# Antibody side chains at the surface of a zinc-binding domain

This site asks a binder to cover nonpolar side chains on helices while also satisfying the exposed backbone of a cysteine- and glycine-rich loop and a nearby positive charge. The target is a primase-helicase zinc-binding domain-containing protein from Enterobacterales, possibly a single domain of it, and the binder is an antibody Fv.

Target: MKPIDVIREVKLKANGQWQAILSHLGAEVPLNTHTACPACGGKDRFRFDNKDGNGTFICNQCGSGDGLDLVQKILGGSV

Starting design: VH: QVQLQESGPGLVKPSETLSLTCTVSGFSETNFLIHWVRQAPGKGLEWLGVINRAGDTNYNTPFTSRLTISVDTSKNQFSLKLSSVTAADTAVYYCARLKWLVIDHWGQGTLVTVSS VL: EIVLTQSPDFQSVTPKEKVTITCRASQSTSSPAHWYQQKPDQSPKLLIKHTSFLPSGIPSRFSGSGSGTDFTLTINSLEAEDAATYYCQQLKRAIATFGQGTKLEIK

Backbone model:
């Protein structure tokens, strides 16, 4: 499956379902909980807050973004 | 192109410390982790541990008393030390890059033989 | 602690056969499985990521499927170059777990 096809599928399905989508990709992102970052590890540098249902997150080392950013990085970063 | 290169002595005496270095190159991203995995002759893959560029580590439980993994970010080098080695530690040692939840590149591996 | 058990451990195969390798996790984690191919005297190479995604450069005869505790690698028409050992792998909190391996040899 090509990255652009996954991105399109995520946009169609993701409204309110970010944790399930990310879990399918191996990213466990409990809501409003400090955890390891999917990108760079650690223990408490990452928090998924899903602001307005958009899958938003922050990592104190990698910066912030939304659920689409996470999916794109996970699928694109491993190509 | 992504390159991971293991280096270190091929022969180590029993009871001494095995010391290896993984040098990474060919990419500029810093949000990755390095895994160490070994493979005894004719056997499967055995996970040893993992480290990120900040030095945060996780070790496989049987190795927690003997294994130290470290990083020198100025040299793009990740190091492994395994103390008190025996013949059971004879293996090919690999470093491998974890990027966004996938181990996507492996070094070529280096054979370490533990023998008198 | 997750243990991955592959089946079979070893299989002697004929070119053009369909080959199926299974990987069973001791616990369901919803985590995807990844597959690695290791040819003799070589390092492992990523073959399948996220259960079913083929990295660039991997032939389309390889496919992966599964969920929960059961994952499958399929080679739809085996080629001689596919003689190798195959490992499944899961990642949990940056800890990697590998299956014991499945060795395929050509008859």
């Amino acid at each position: 499956m090509k990255p652009i096809d996954v991105i399109r599928e995520v946009k169609l399905k993701a409204n309110g379902q970010w944790q399930a989508i990310l879990s399918h990709l191996g990213a466990e992102v409990p809501l409003n909980t400090h955890t390891a970052c999917p990108a760079c590890g650690g223990k408490d540098r990452f928090r998924f807050d899903n602001k307005d249902g958009n899958g938003t997150f922050i990592c104190n080392q990698c910066g912030s973004g939304d659920g689409l950013d996470l999916v794109q990085k996970i699928l694109g970063g491993s190509v | 192109q992504v390159q991971l290169q293991e280096s270190g002595p091929g022969l180590v005496k029993p009871s001494e410390t095995l010391s290896l270095t993984c040098t990474v190159s060919g990419f500029s991203e810093t949000n990755f982790l390095i895994h160490w995995v070994r493979q005894a002759p004719g056997k499967g893959l055995e996970w040893l541990g993992v480290i990120n560029r900040a030095g945060d580590t996780n070790y496989n439980t049987p190795f927690t008393s003997r294994l130290t993994i470290s990083v020198d970010t100025s040299k793009n080098q990740f190091s492994l030390k395994l103390s008190s080695v025996t013949a059971a530690d004879t293996a090919v040692y690999y470093c491998a890059r974890l990027k966004w939840l996938v181990i996507d590149h492996w070094g070529q591996g280096t054979l370490v033989t533990v023998s008198s | 602690e997750i243990v991955l058990t592959q089946s079979p451990d070893f299989q002697s195969v004929t070119p053009k056969e369909k080959v199926t390798i299974t990987c069973r996790a001791s616990q369901s984690t919803s985590s995807p499985a990844h597959w690695y191919q290791q040819k003799p005297d070589q390092s492992p190479k990523l073959l399948i990521k996220h259960t079913s995604f083929l990295p660039s450069g991997i032939p389309s005869r390889f496919s992966g499927s599964g969920s929960g505790t059961d994952f499958t690698l399929t080679i739809n028409s085996l080629e001689a170059e596919d003689a190798a050992t195959y490992y499944c792998q899961q990642l949990k909190r940056a800890i990697a777990t590998f299956g014991q391996g499945t060795k395929l040899e050509i008859k």

Numbering is sequential along each chain. All structures and outcomes are computed, and none is confirmed by experiment. Each step is made on, and compared with, the best design so far.

## 1. Light-chain Lys49Tyr/Phe53Arg

According to the model, light-chain Lys49Tyr/Phe53Arg greatly decreases binding. Originally, framework Lys49 grazes target Leu75, and Phe53 in CDR-L2 rests against Met1, Val6 and Leu75. Arginine plausibly suits this nonpolar patch poorly, but the variant has no reliable pose.

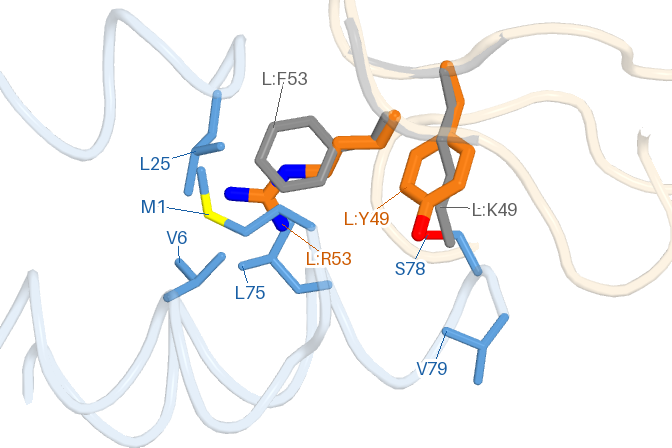
Light-chain Lys49Tyr/Phe53Arg is overlaid on the earlier pose, old side chains gray and new orange, with target Met1, Val6 and Leu75 in blue. Throughout, dashed lines are the polar contacts of just the one model drawn; only those that persist from model to model count as bonds in the text.

## 2. Heavy-chain Lys99Ser/light-chain His50Met

When introduced into this binder, heavy-chain Lys99Ser/light-chain His50Met severely impairs predicted binding. Lys99 in CDR-H3 has no stable target contact, whereas His50 in CDR-L2 meets target Leu75. The variant cannot be placed confidently, and either swap could be responsible.

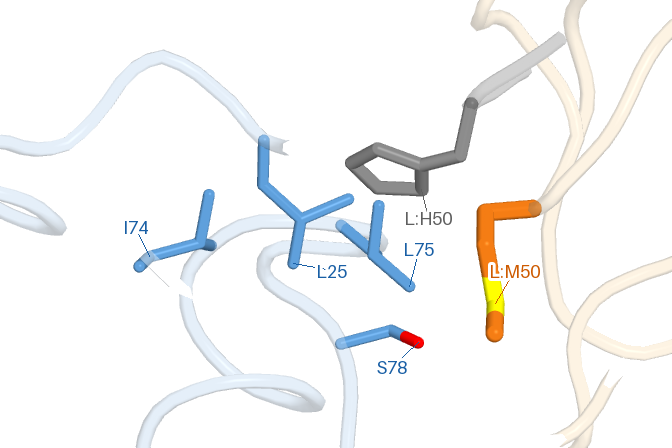
Light-chain His50Met appears with target Leu25, Ile74 and Leu75.

## 3. Heavy-chain Val102Trp/light-chain Ser30Asp

The verdict on heavy-chain Val102Trp/light-chain Ser30Asp is sharply reduced predicted binding, with no dependable pose. Val102 in CDR-H3 lacks a steady contact, and Ser30 in CDR-L1 only brushes target Ser23 and His24. These contacts do not explain the loss.

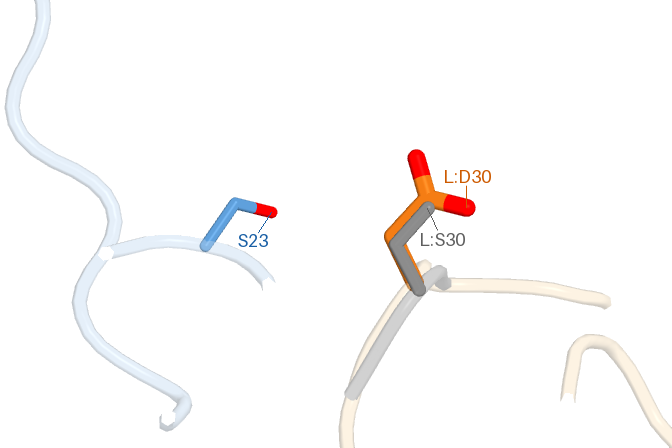
Light-chain Ser30Asp is overlaid on the earlier pose beside target Ser23.

## 4. Heavy-chain Leu33Asn/Trp100Arg

In the model, heavy-chain Leu33Asn/Trp100Arg greatly decreases binding and leaves the pose uncertain. Leu33 in CDR-H1 lies against target Cys40, while Trp100 in CDR-H3 spans Pro38, Ala39, Leu70, Lys73 and Ile74. Polar replacements probably sacrifice this nonpolar packing.

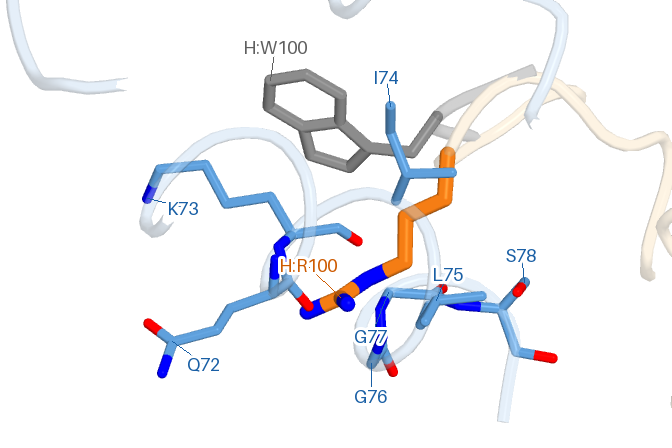
Heavy-chain Trp100Arg is overlaid on the earlier pose near target Lys73 and Ile74.

## 5. Heavy-chain Asn31Val/light-chain His50Phe

In this binder, heavy-chain Asn31Val/light-chain His50Phe severely impairs predicted binding. Asn31 in CDR-H1 contacts target Ala39, and His50 contacts Leu75. Both swaps remove hydrogen-bonding groups, which may matter, but no trustworthy pose emerges to show how.

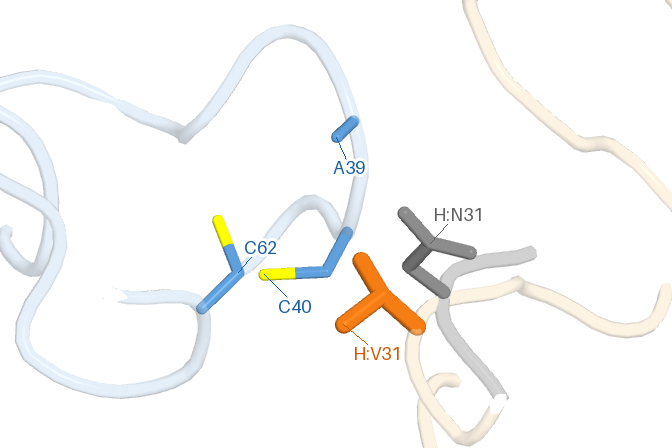
Heavy-chain Asn31Val appears with target Ala39, Cys40 and Cys62.

## 6. Heavy-chain Ala54Asp/Lys99His

The verdict on heavy-chain Ala54Asp/Lys99His is improved predicted binding. In CDR-H2, Ala54 hardly reaches target Arg45, whereas negatively charged Asp54 forms a salt bridge with it. Position 99 has no steady contact before or after. The charge pair is the likelier cause, although the swaps are not tested separately. Both are carried forward.

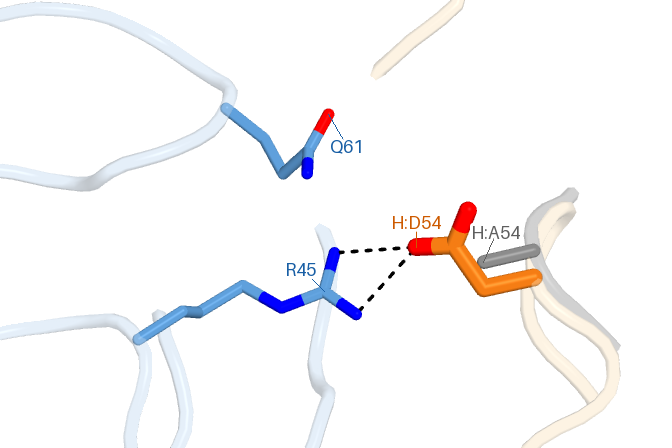
Heavy-chain Ala54Asp appears with target Arg45 and Gln61.

## 7. Heavy-chain Leu33Phe/light-chain Ser30Asp

According to the model, heavy-chain Leu33Phe/light-chain Ser30Asp greatly decreases binding, leaving no reliable pose. Beforehand, Leu33 covers target Cys40 and Gly41, and Ser30 skims Ser23 and His24. Ser30Asp also features in the loss at step 3, but neither step isolates it.

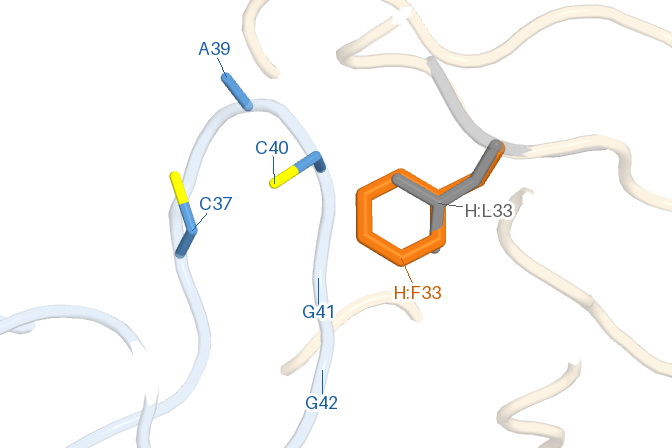
Heavy-chain Leu33Phe is overlaid on the earlier pose near target Cys40 and Gly41.

## 8. Heavy-chain Leu33Glu

Introduced alone, heavy-chain Leu33Glu severely impairs predicted binding, and the pose is unresolved. Leucine's target partners, Cys40 and Gly41, offer no positive charge, so burying a carboxylate there is probably costly.

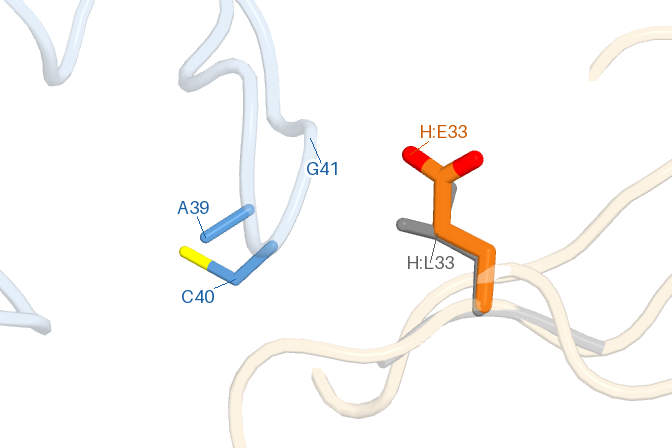
Heavy-chain Leu33Glu is overlaid on the earlier pose near target Ala39, Cys40 and Gly41.

## 9. Heavy-chain Phe32Tyr/Trp100Pro

The verdict on heavy-chain Phe32Tyr/Trp100Pro is much weaker predicted binding, without a credible pose. Phe32 in CDR-H1 only grazes target Ala39, while Trp100 bridges the target's loop and helix. Proline cannot supply that broad surface and may distort CDR-H3, making it the likelier cause.

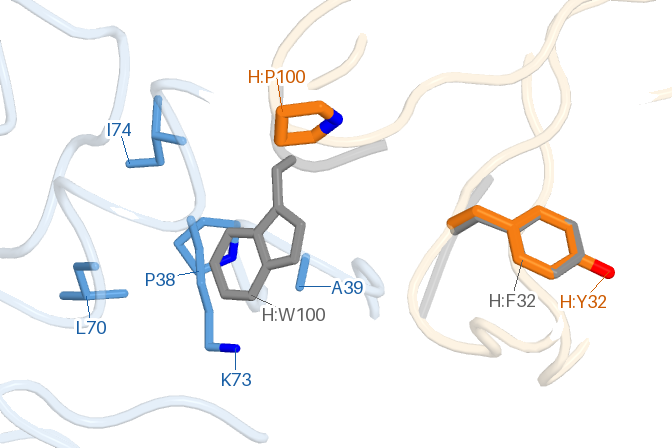
Heavy-chain Phe32Tyr/Trp100Pro is overlaid on the earlier pose near target Pro38, Ala39 and Ile74.

## 10. Light-chain Pro32Ala/Lys49Asp

As modelled, light-chain Pro32Ala/Lys49Asp greatly decreases binding and gives no settled pose. In the best design so far, Pro32 in CDR-L1 sits against target Leu25 and Gly26, and Lys49 hydrogen-bonds to the Leu75 backbone. Alanine offers less surface and aspartate cannot donate that bond, so both may contribute.

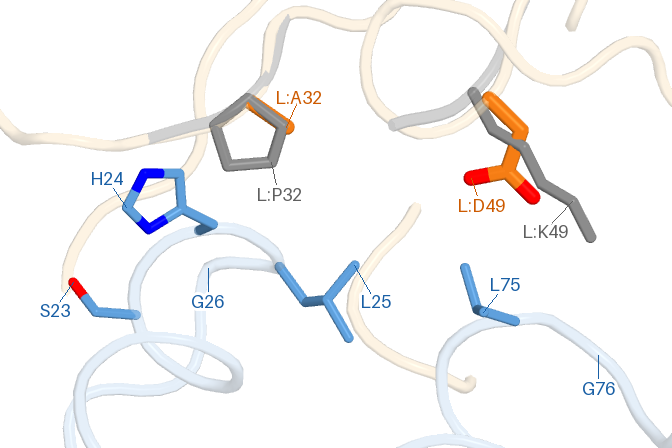
Light-chain Pro32Ala/Lys49Asp is overlaid on the earlier pose near target Leu25, Gly26 and Leu75.

## 11. Light-chain Lys49Val

On its own, light-chain Lys49Val severely impairs predicted binding and prevents confident placement. Short, nonpolar valine cannot replace the hydrogen bond to target Leu75, suggesting that lysine's reach and amino group matter.

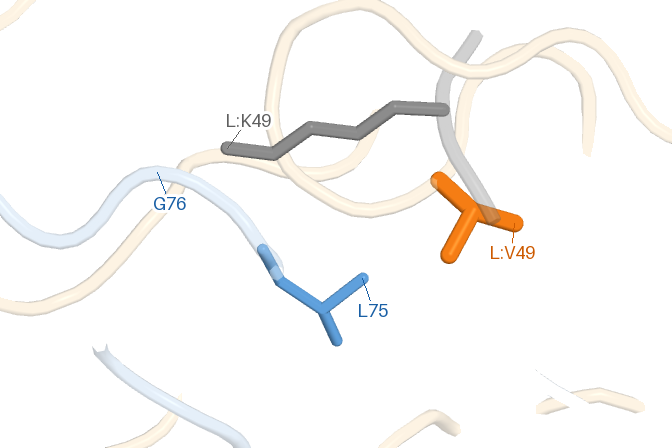
Light-chain Lys49Val appears with target Leu75 and Gly76.

## 12. Heavy-chain Asn31Val/Asp54Ile

The verdict on heavy-chain Asn31Val/Asp54Ile is sharply reduced predicted binding, with an uncertain pose. Beforehand, Asn31 contacts target Ala39 and Cys62, and Asp54 pairs with Arg45. Isoleucine cannot form that salt bridge, though Asn31Val may share the cost.

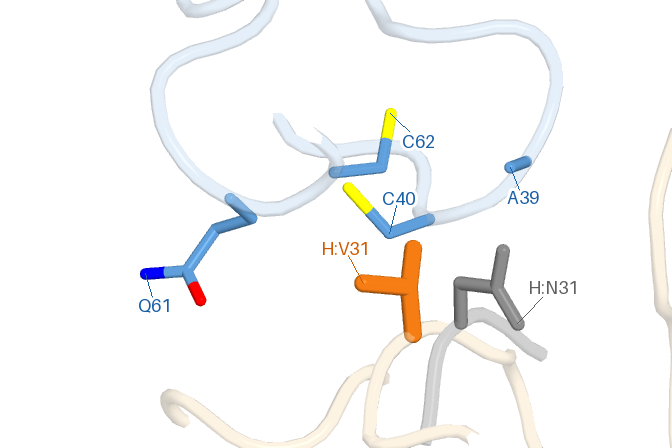
Heavy-chain Asn31Val appears with target Ala39, Gln61 and Cys62.

## 13. Heavy-chain Asn31Arg/Leu101Val

According to the model, heavy-chain Asn31Arg/Leu101Val greatly decreases binding. Arg31 keeps asparagine's contacts with target Ala39 and Cys62. In CDR-H3, Val101 retains target Pro38 and Ile74 but loses Ala27. Either valine's shorter reach or arginine's bulk and charge could be responsible.

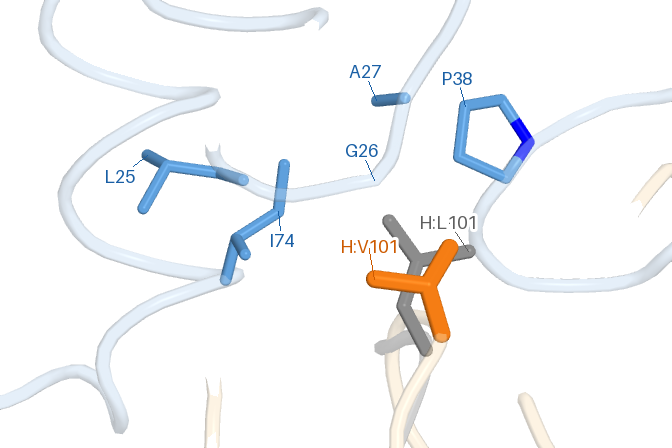
Heavy-chain Leu101Val appears with target Ala27, Pro38 and Ile74.

## 14. Heavy-chain Phe32Val

In this binder, heavy-chain Phe32Val impairs predicted binding. Both side chains merely brush target Ala39. However, heavy-chain Trp100 loses target Pro38 while heavy-chain Asn31 gains Cys40, suggesting that the aromatic ring helps position its neighbours.

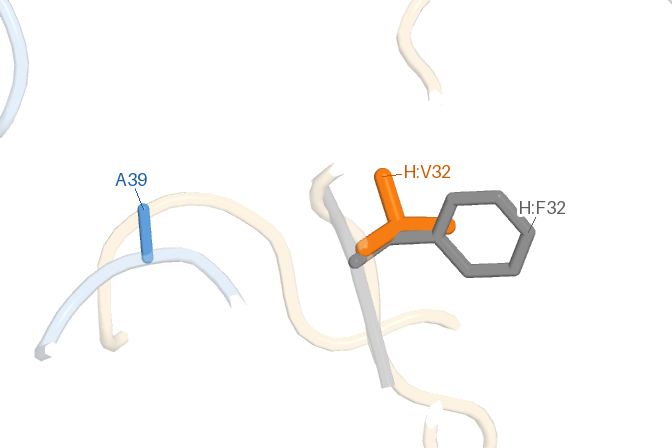
Heavy-chain Phe32Val appears with target Ala39.

## 15. Light-chain Ala94His

The verdict on light-chain Ala94His is improved predicted binding. Ala94 in CDR-L3 has no lasting contact, whereas histidine hydrogen-bonds to the backbone of target Cys37 and Pro38 and rests against Pro38. Its polar ring apparently suits this exposed loop well enough to outweigh heavy-chain Trp100 losing Pro38. The swap is carried forward.

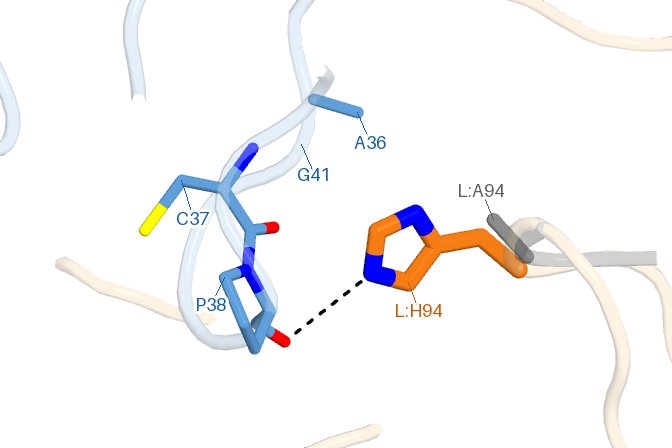
Light-chain Ala94His appears with target Cys37 and Pro38.

## 16. Light-chain His94Trp

In the model, light-chain His94Trp decreases binding. Tryptophan covers target Ala36, Cys37, Pro38 and Gly41, and heavy-chain Trp100 regains Pro38, but histidine's backbone hydrogen bonds disappear. Those bonds seem to be worth more than wider packing.

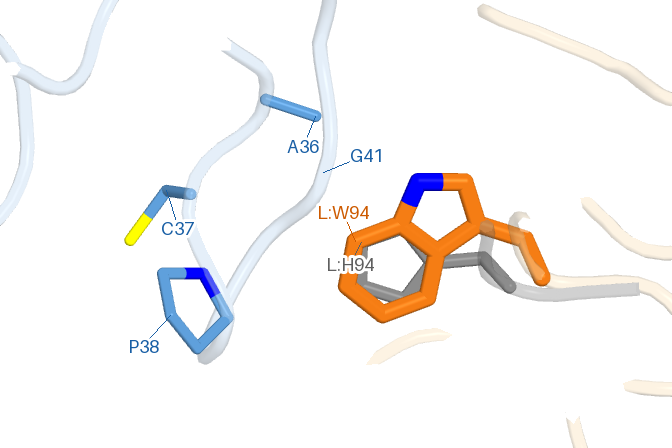
Light-chain His94Trp appears with target Ala36, Cys37, Pro38 and Gly41.

## 17. Heavy-chain Leu33Trp

When introduced, heavy-chain Leu33Trp impairs predicted binding. Tryptophan keeps target Cys40, adds Gly41 and hydrogen-bonds to the Ala39 backbone. Elsewhere in the heavy chain, Asp56 trades its salt bridge with target Arg45 for a hydrogen bond to the Gly42 backbone, Leu101 loses Pro38, Asn31 shifts from Ala39 to Cys40, and Trp100 gains Cys62. The rearrangement apparently costs more than it returns.

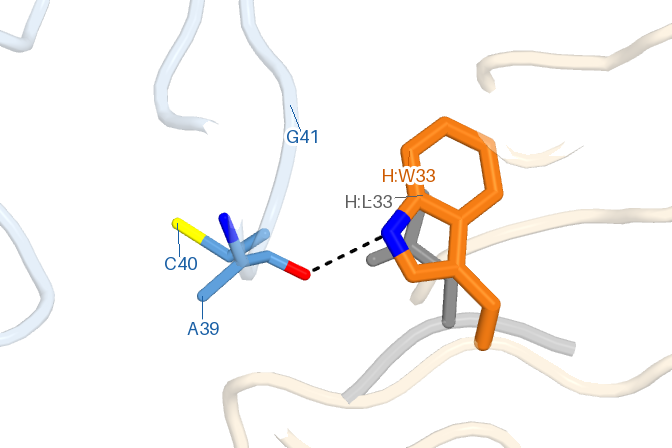
Heavy-chain Leu33Trp appears with target Ala39, Cys40 and Gly41.

## 18. Heavy-chain Leu33Ala/light-chain Thr29Ser

The verdict on heavy-chain Leu33Ala/light-chain Thr29Ser is much weaker predicted binding. Ala33 loses target Cys40, while position 29 in CDR-L1 has no steady contact either way. Light-chain Ser30 gains a hydrogen bond to target Ser23 and light-chain His94 reaches Cys40, but these probably cannot compensate for the missing leucine.

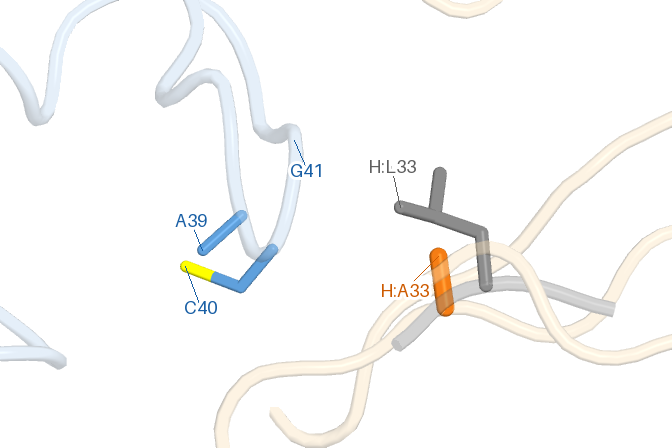
Heavy-chain Leu33Ala appears with target Ala39, Cys40 and Gly41.

## What the predictions favor

The best design overall carries heavy-chain Ala54Asp/Lys99His and light-chain Ala94His. It is predicted to bind far better than the start, with moderate confidence in its modelled interface.

Final design: VH: QVQLQESGPGLVKPSETLSLTCTVSGFSETNFLIHWVRQAPGKGLEWLGVINRDGDTNYNTPFTSRLTISVDTSKNQFSLKLSSVTAADTAVYYCARLHWLVIDHWGQGTLVTVSS VL: EIVLTQSPDFQSVTPKEKVTITCRASQSTSSPAHWYQQKPDQSPKLLIKHTSFLPSGIPSRFSGSGSGTDFTLTINSLEAEDAATYYCQQLKRHIATFGQGTKLEIK

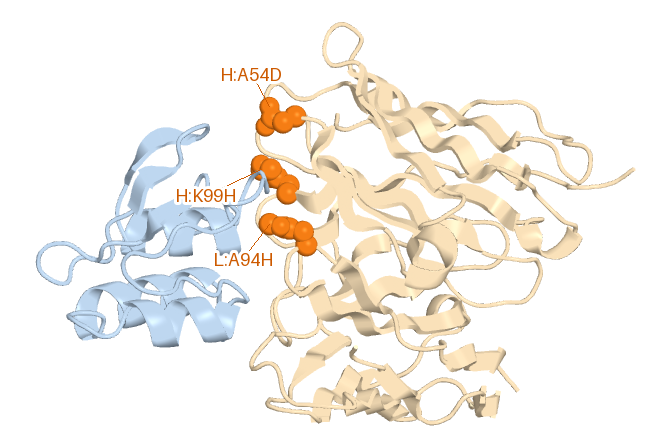
The final complex shows the target in pale blue, the binder in pale orange and side chains that differ from the start as orange spheres.

The predictions favor a nonpolar core, with heavy-chain Trp100 and Leu101 spanning the target's loop and its helix around Ile74, and heavy-chain Leu33 against target Cys40. Light-chain Pro32, His50 and Phe53 extend the packing over target Leu25, Ile74 and Leu75.

Around this core, they favor matched polar groups. Acidic heavy-chain Asp54 and Asp56 pair with target Arg45. Heavy-chain Asn52 hydrogen-bonds to the target backbone at Cys40, light-chain His50 at Ile74, and light-chain His94 at Cys37 and Pro38.

The predictions disfavor a negative charge or extra bulk at heavy-chain position 33, and probably a very small side chain too. They also argue against trading the hydrogen bonds of light-chain His94 for a larger ring. Light-chain Lys49 and heavy-chain Phe32 are best retained: neither is a main contact in the final model, yet replacing either alone with valine weakens predicted binding.